The target is DNA polymerase III subunit chi from Burkholderiales.

Target sequence: MSGEADGRVPTPGATAVAGRDPRAGAPGTGREIEFHLGVADKFDYACRLLRKIHARQLRCVVIGDARALTRLDAQLWSFDPQSFLPHMRLRAGQAIDPVLVRTPLWLADEAAVAGPADVLLNLGPQPADPQTLAQWARVVELVGDDEADLQAARQRWRLYRQAGHAPRDMRRDAGAGTGQGAPATPSADA

Starting binder sequence: MALSPDDERFLSEHFYAYYYSMAQHVDKEDAVSRAFDHLKRRFPDIPEDLLDDAFERLRRAVQ

Modelled complex:
Amino acid sequence: MSGEADGRVPTPGATAVAGRDPRAGAPGTGREIEFHLGVADKFDYACRLLRKIHARQLRCVVIGDARALTRLDAQLWSFDPQSFLPHMRLRAGQAIDPVLVRTPLWLADEAAVAGPADVLLNLGPQPADPQTLAQWARVVELVGDDEADLQAARQRWRLYRQAGHAPRDMRRDAGAGTGQGAPATPSADA
Amino acid sequence: MALSPDDERFLSEHFYAYYYSMAQHVDKEDAVSRAFDHLKRRFPDIPEDLLDDAFERLRRAVQ
């Protein structure tokens, strides 16, 4: 049985690294937070990202408002029938059934899911609790291209900076040194 | 010849994650079949006869 080795070897170090910075609010000691801005179809983007996370055998918790999670749940089912992504919804106040311990993708009303997970994915518009961000190996904030979502994202960005974390515009980094200013934060980086 | 108890637990835990997620969208018989297909692709090194034995037990467990 070789499946045990793939679940253990590549990811425990990443989780341990994420746990080494427990201090929120201190300048320069916070967690990097990836902002993926201006996404035309946020739910399709989320499905593709979750497929990649699942292929790496990482665990992910997705948060967002109830409407967004309901839509993502339905879209994950229909997104790619050849590439089934096991996922479960966790409503506020629910306890995780121990039989589901290997569930890789949780869609949760609250980020407080039992046990450690590797990736937190926030659909917005509400921020994740800044005091809990150090526990994740990776924190991803998705932002659509409509005005309301962009405004909510700017509020999350400021909150995370004030709490000592380091939000980062991933589209600028993916742009490969073109020097294009990010449309979402061209003037607010001070 | 037979899967170890740890390997059977590992396999069953993965089966439950696939099965219960699928069962939210399709009937139980279809969810079982799709979960087994995924497990075969996920763990290609397990001999098929050992998988079939474990799958028979798992099918009964969710009936």

All structures here are computer models, and every verdict on binding is a prediction, not a measurement.

Q: How does the binder fare with Ser21Asn + Arg34Val + His38Leu? Ser21, in its first helix, rests against the target's Phe84, Pro86 and His87 and hydrogen-bonds to the His87 backbone. Arg34 and His38, in its second helix, only graze the target's Trp77 and Phe84, respectively.

A: This candidate ranks lower than the start, which remains the working design. It has no reliable docked position. Asparagine may be too large for serine's snug site, though any of the edits could be responsible.

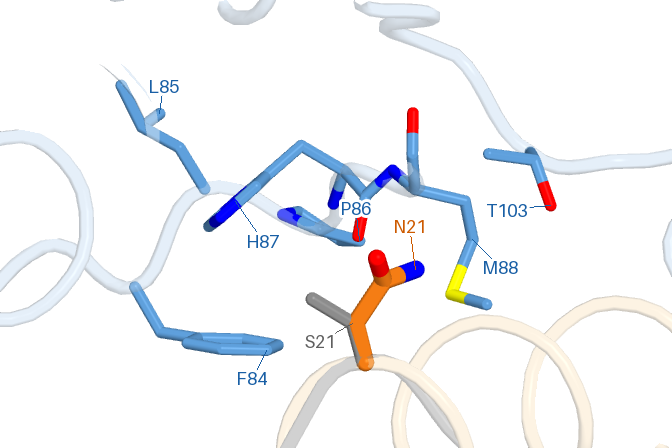
Ser21Asn, overlaid on the earlier pose near the target's Phe84, Pro86 and His87, with the old side chain gray, the new one orange and target residues blue. Dashes in these pictures mark polar contacts in a single prediction; the description keeps to bonds found in a majority of the models.

Q: What about Tyr16Phe + Ser21Gln? Tyr16, also in the first helix, leans on the target's Val99, while Ser21 bonds to the target's His87 backbone.

A: Again the ranking is lower, and the binder's placement is uncertain. Phenylalanine keeps tyrosine's ring, so the longer side chain at 21 seems the likelier cause.

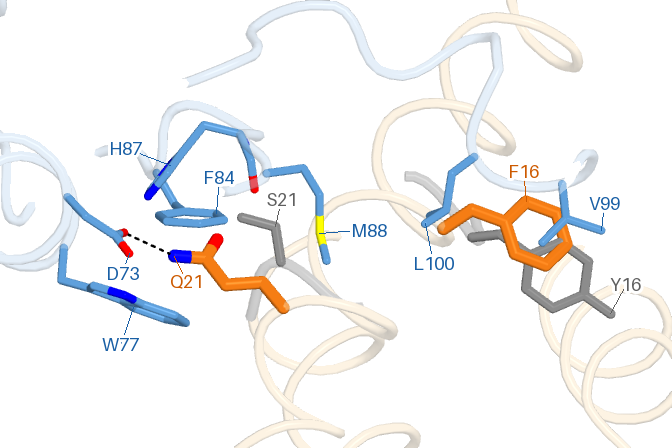
Ser21Gln and Tyr16Phe, with target residues including Phe84, His87 and Val99.

Q: What does Met22Phe + His25Arg do? Late in the first helix, Met22 touches the target's Trp77 and Phe84, and His25 also meets Trp77.

A: It ranks far higher and becomes the working design. Phe22 contacts the same aromatic residues, plausibly fitting them better with its flat ring. Arg25 stays against Trp77 while adding a salt bridge to the target's Asp73 and a hydrogen bond to that residue's backbone. Elsewhere, the binder's His38 and Arg41 gain hydrogen bonds to the backbone of the target's Pro81 and Gln82, respectively. The two edits share the credit.

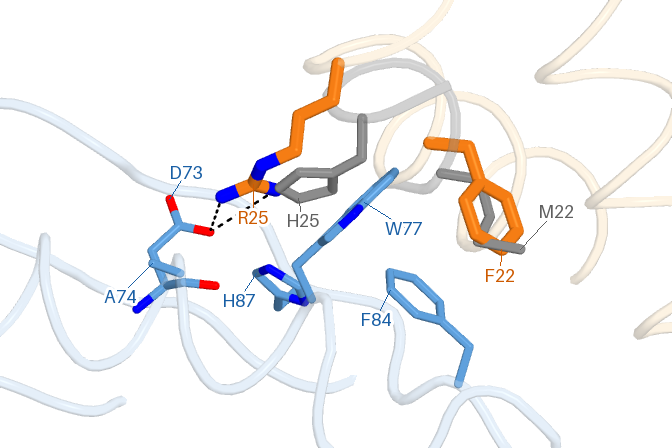
His25Arg and Met22Phe beside the target's Asp73, Trp77 and Phe84.

Q: Where does Ser21Leu + Phe22Met + Arg41Thr land? Ser21 bonds to the target's His87 backbone, Phe22 lies against its Trp77 and Phe84, and Arg41, in the second helix, bonds to its Gln82 backbone.

A: Far lower, with no trustworthy pose. The candidate gives up a small hydroxyl side chain, an aromatic ring and a long polar reach together, and each loss could matter.

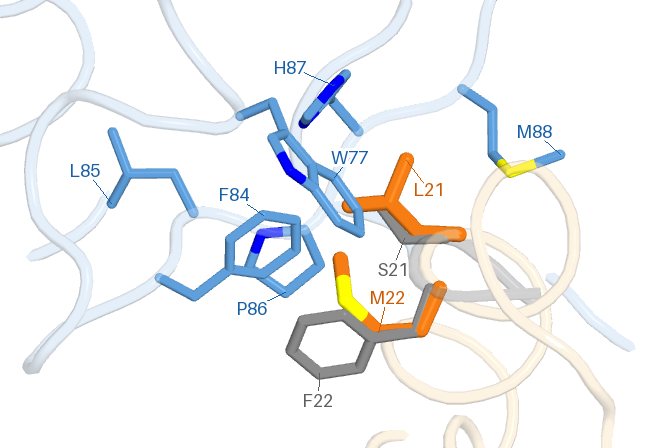
Ser21Leu and Phe22Met, overlaid on the earlier pose near the target's Trp77, Phe84 and His87.

Q: How about Phe10Glu + Phe22Leu + Arg59Leu? Phe10, in the first helix, lies along the target's Arg102, and Phe22 meets its Trp77 and Phe84. Arg59, in the third helix, makes no lasting contact.

A: The ranking falls a long way, and the model cannot place the binder with confidence. Glutamate might seem a good partner for arginine, but it sacrifices a ring's broad surface. Leucine at 22 may likewise be a poor substitute for a ring.

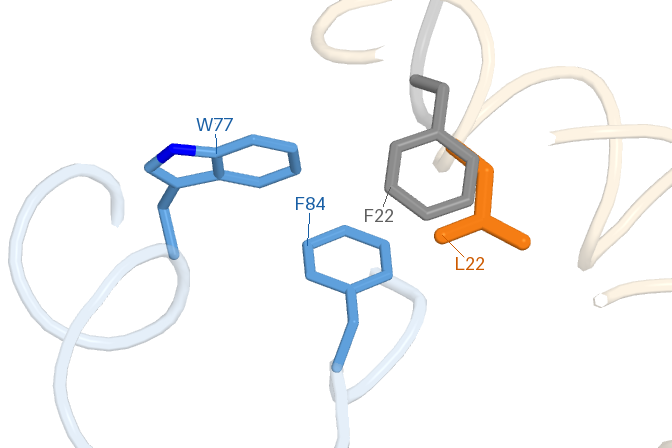
Phe22Leu with the target's Trp77 and Phe84.

Q: What follows from Arg25Glu + His38Asn? Arg25 pairs with the target's Asp73 and touches its Trp77. His38 rests on the target's Phe84 and bonds to the backbone of Pro81 and Phe84.

A: This one ranks much lower, without a dependable pose. Glutamate would put a negative charge near Asp73, and asparagine may be too short to keep histidine's bonds.

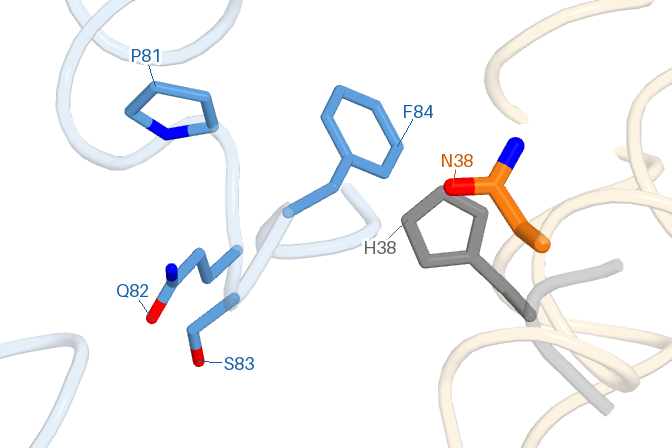
His38Asn beside the target's loop from Pro81 to Phe84.

Q: How does Tyr16Trp + Arg41Met compare? Tyr16 touches the target's Val99, and Arg41 bonds to the target's Gln82 backbone.

A: It ranks lower. Trp16 finds no partner beyond Val99. Met41, whose side chain cannot donate a hydrogen bond, only brushes Gln82, and the binder's His38 loses its bond to the target's Phe84. A looser hold on this loop may explain the drop.

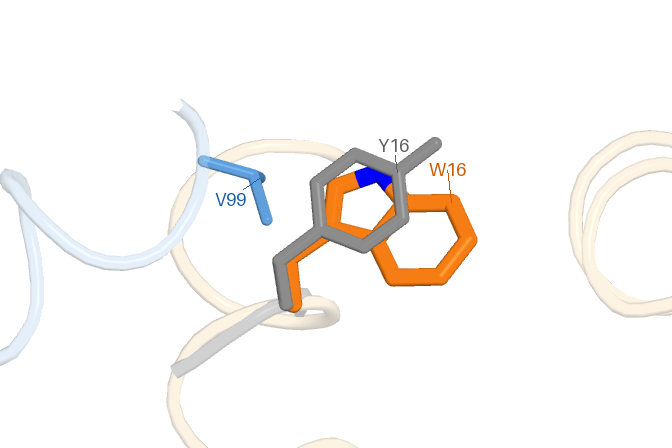
Tyr16Trp next to the target's Val99.

Q: What happens with Glu13Ile + Gln24Lys + Arg25Gln, all in the first helix? Glu13 touches the target's Val101 and forms a salt bridge with its Arg102. Gln24 meets the target's Met88 and bonds to its His87 backbone, while Arg25 pairs with its Asp73.

A: The candidate ranks far lower, and its docking is unresolved. Neither salt bridge can survive these edits, which is a plausible cause.

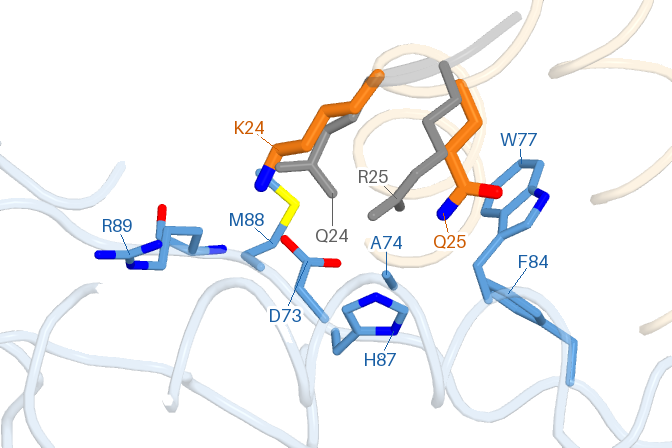
Arg25Gln and Gln24Lys, overlaid on the earlier pose near the target's Asp73, Trp77, His87 and Met88.

Q: And His14Trp + Val26Leu + His38Gln? His14, in the first helix, touches the target's Arg102. Val26, in the loop after that helix, meets the target's Trp77, and His38 bonds to its Pro81 and Phe84 backbone.

A: This ranks higher and is carried forward as the working design. Trp14 reaches the target's His54 as well as Arg102, Leu26 stays on Trp77, and Gln38 preserves histidine's bonds. The binder's Arg42 gains a hydrogen bond to His54, while its Arg41 trades the bond to Gln82 for simple contact. Larger nonpolar side chains may cover more surface, though no edit is tested alone.

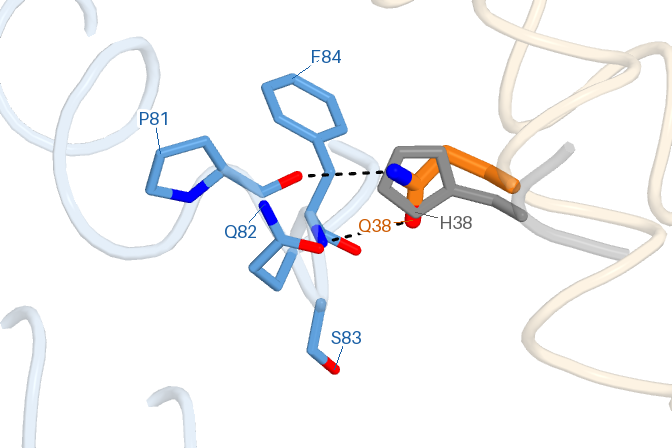
His38Gln with the target's Pro81, Gln82, Ser83 and Phe84.

Q: What is the effect of Glu13Ile + Ala17Ile? Glu13 forms a salt bridge with the target's Arg102, which Ala17 also touches from one helical turn away.

A: The ranking goes down, even though Ile17 adds contacts with the target's Pro86, Thr103 and Pro104. Ile13 touches Arg102 but cannot balance its charge. The binder's Arg9 now sits near that like charge, and its Phe10 and Trp14 lose touch with Arg102. The added bulk apparently fails to make up for these disruptions.

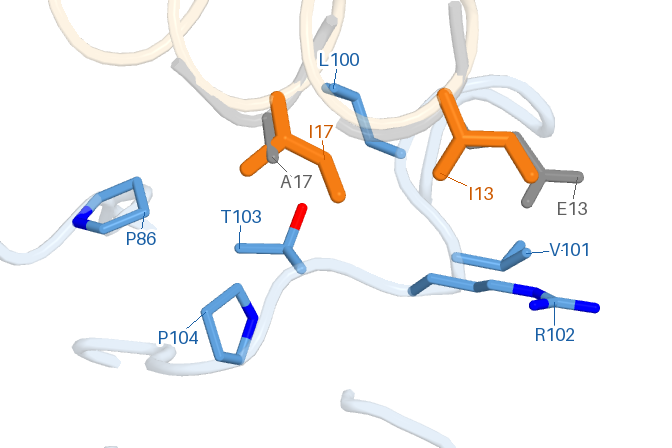
Ala17Ile and Glu13Ile with the target's Pro86, Arg102, Thr103 and Pro104.

Q: What comes of Leu11Val + Glu48Asn? Neither Leu11, in the first helix, nor Glu48, in the third, is in regular contact with the target.

A: The ranking is about level, and the working design stays. The new residues also sit clear of the target, which probably explains the tolerance. The binder's Trp14 picks up the target's Pro104 to no evident benefit.

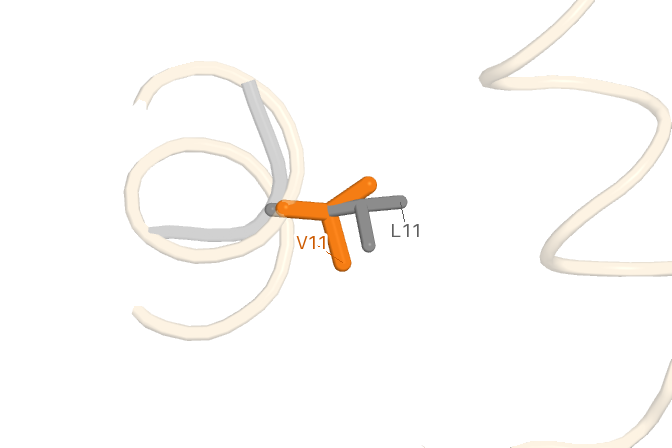
Leu11Val, with the old binder overlaid on the new pose and no target residue close enough to draw.

Q: How does Glu13Asp + Gln24Trp + Arg41Thr do? Glu13 pairs with the target's Arg102. Gln24 touches the target's Met88 and bonds to its His87 and Arg89 backbone, and Arg41 rests on its Gln82.

A: It ranks much lower. Asp13 keeps the salt bridge, but Trp24 contacts the target's Asp73 instead of glutamine's partners, and Thr41 hardly reaches Gln82. The lost backbone bonds at 24 are a likely contributor.

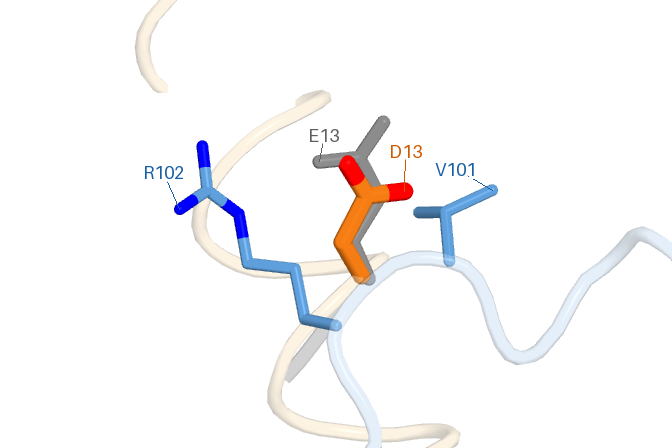
Glu13Asp beside the target's Val101 and Arg102.

Q: What about Glu13Ile + Ala17Ile + Tyr20His? Glu13 and Ala17 meet the target's Arg102, and Tyr20, midway along the first helix, spans its Met88, Val99 and Leu100.

A: This ranks far below the working design. The binder shifts, and His20 retains only Leu100. Since the two isoleucines alone cost less, the further drop points to Tyr20His. A smaller, more polar ring probably covers this greasy patch poorly.

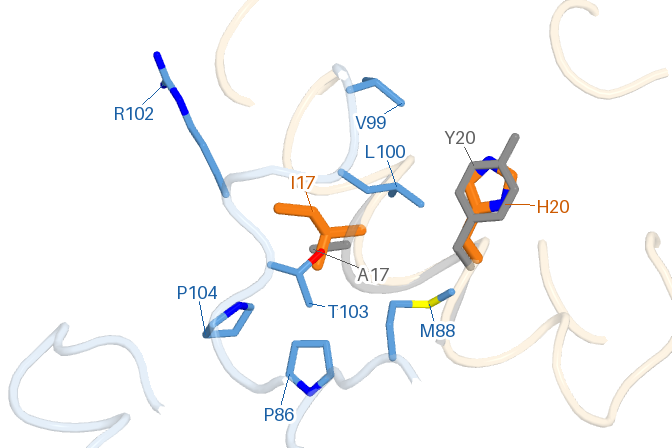
Ala17Ile and Tyr20His with target residues including Met88, Val99, Leu100 and Arg102.

Q: Where does Glu13Gln + Tyr20Gln fall? Glu13 pairs with the target's Arg102, and Tyr20 covers its Met88, Val99 and Leu100.

A: Far lower, and no convincing pose emerges. Glutamine has glutamate's shape without its charge and lacks tyrosine's ring, so both contacts are likely to suffer.

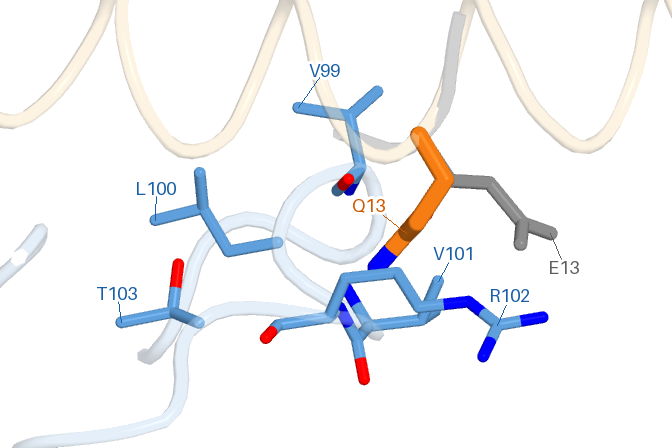
Glu13Gln, overlaid on the earlier pose near the target's Val101 and Arg102.

Q: What does Arg41Gln + Arg42Ser bring? In the second helix, Arg41 rests on the target's Gln82 and Arg42 hydrogen-bonds to its His54.

A: A much lower ranking, and the binder docks differently. Gln41 only skims the target's His54, Gln82 and Ser83. Ser42 touches the target's Pro86 and bonds to His54 through its own backbone. The long arginines may help hold the original orientation.

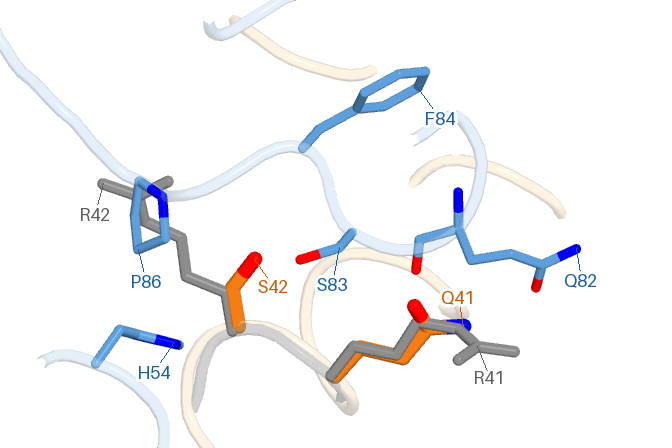
Arg42Ser and Arg41Gln near the target's His54, Gln82 and Pro86, with the old binder overlaid on the new pose.

Q: How does Ser21Ala + Gln38Leu fare? Ser21 bonds to the target's His87 backbone, and Gln38 to its Pro81 and Phe84 backbone.

A: It ranks far lower, and the pose moves. Ala21 touches the target's Pro86 and His87, and Leu38 ends up against its His54 and Pro86. Neither side chain can hydrogen-bond, which suggests that the polar originals help position the binder.

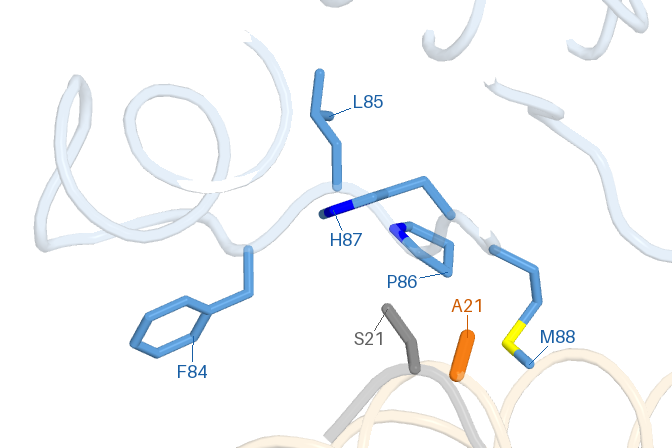
Ser21Ala beside the target's Phe84, Pro86 and His87.

The best design overall carries His14Trp + Met22Phe + His25Arg + Val26Leu + His38Gln. It ranks far higher than the start, and its interface is predicted with confidence.

Final binder sequence: MALSPDDERFLSEWFYAYYYSFAQRLDKEDAVSRAFDQLKRRFPDIPEDLLDDAFERLRRAVQ

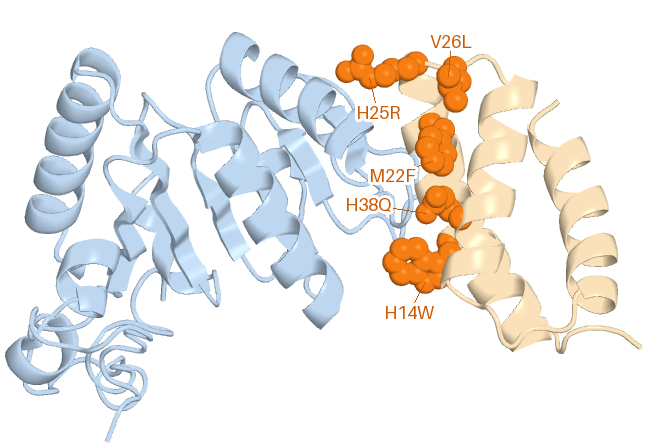
The final complex, with the target pale blue, the binder pale orange and the side chains that differ from the start as orange spheres.

What this target wants must be inferred from edits made in groups. The predictions favor a first helix with large rings: the binder's Phe22 on the target's Trp77 and Phe84, Tyr20 across the target's Met88, Val99 and Leu100, and Phe10 and Trp14 around the target's Arg102. Leucine suits binder position 26, beside Trp77. Opposite charges are favored too, with the binder's Glu13 facing Arg102 and its Arg25 facing the target's Asp73.

The target's exposed backbone from Pro81 to Arg89 appears to call for hydrogen-bonding side chains of the right length: serine at binder position 21, glutamine at 24, and glutamine or histidine at 38. The long arginines at 41 and 42, reaching the target's Gln82 and His54, seem worth keeping. The predictions weigh against removing the salt bridges, replacing the rings at 20 and 22 with smaller side chains, enlarging Ser21, or trading backbone hydrogen bonds for nonpolar bulk.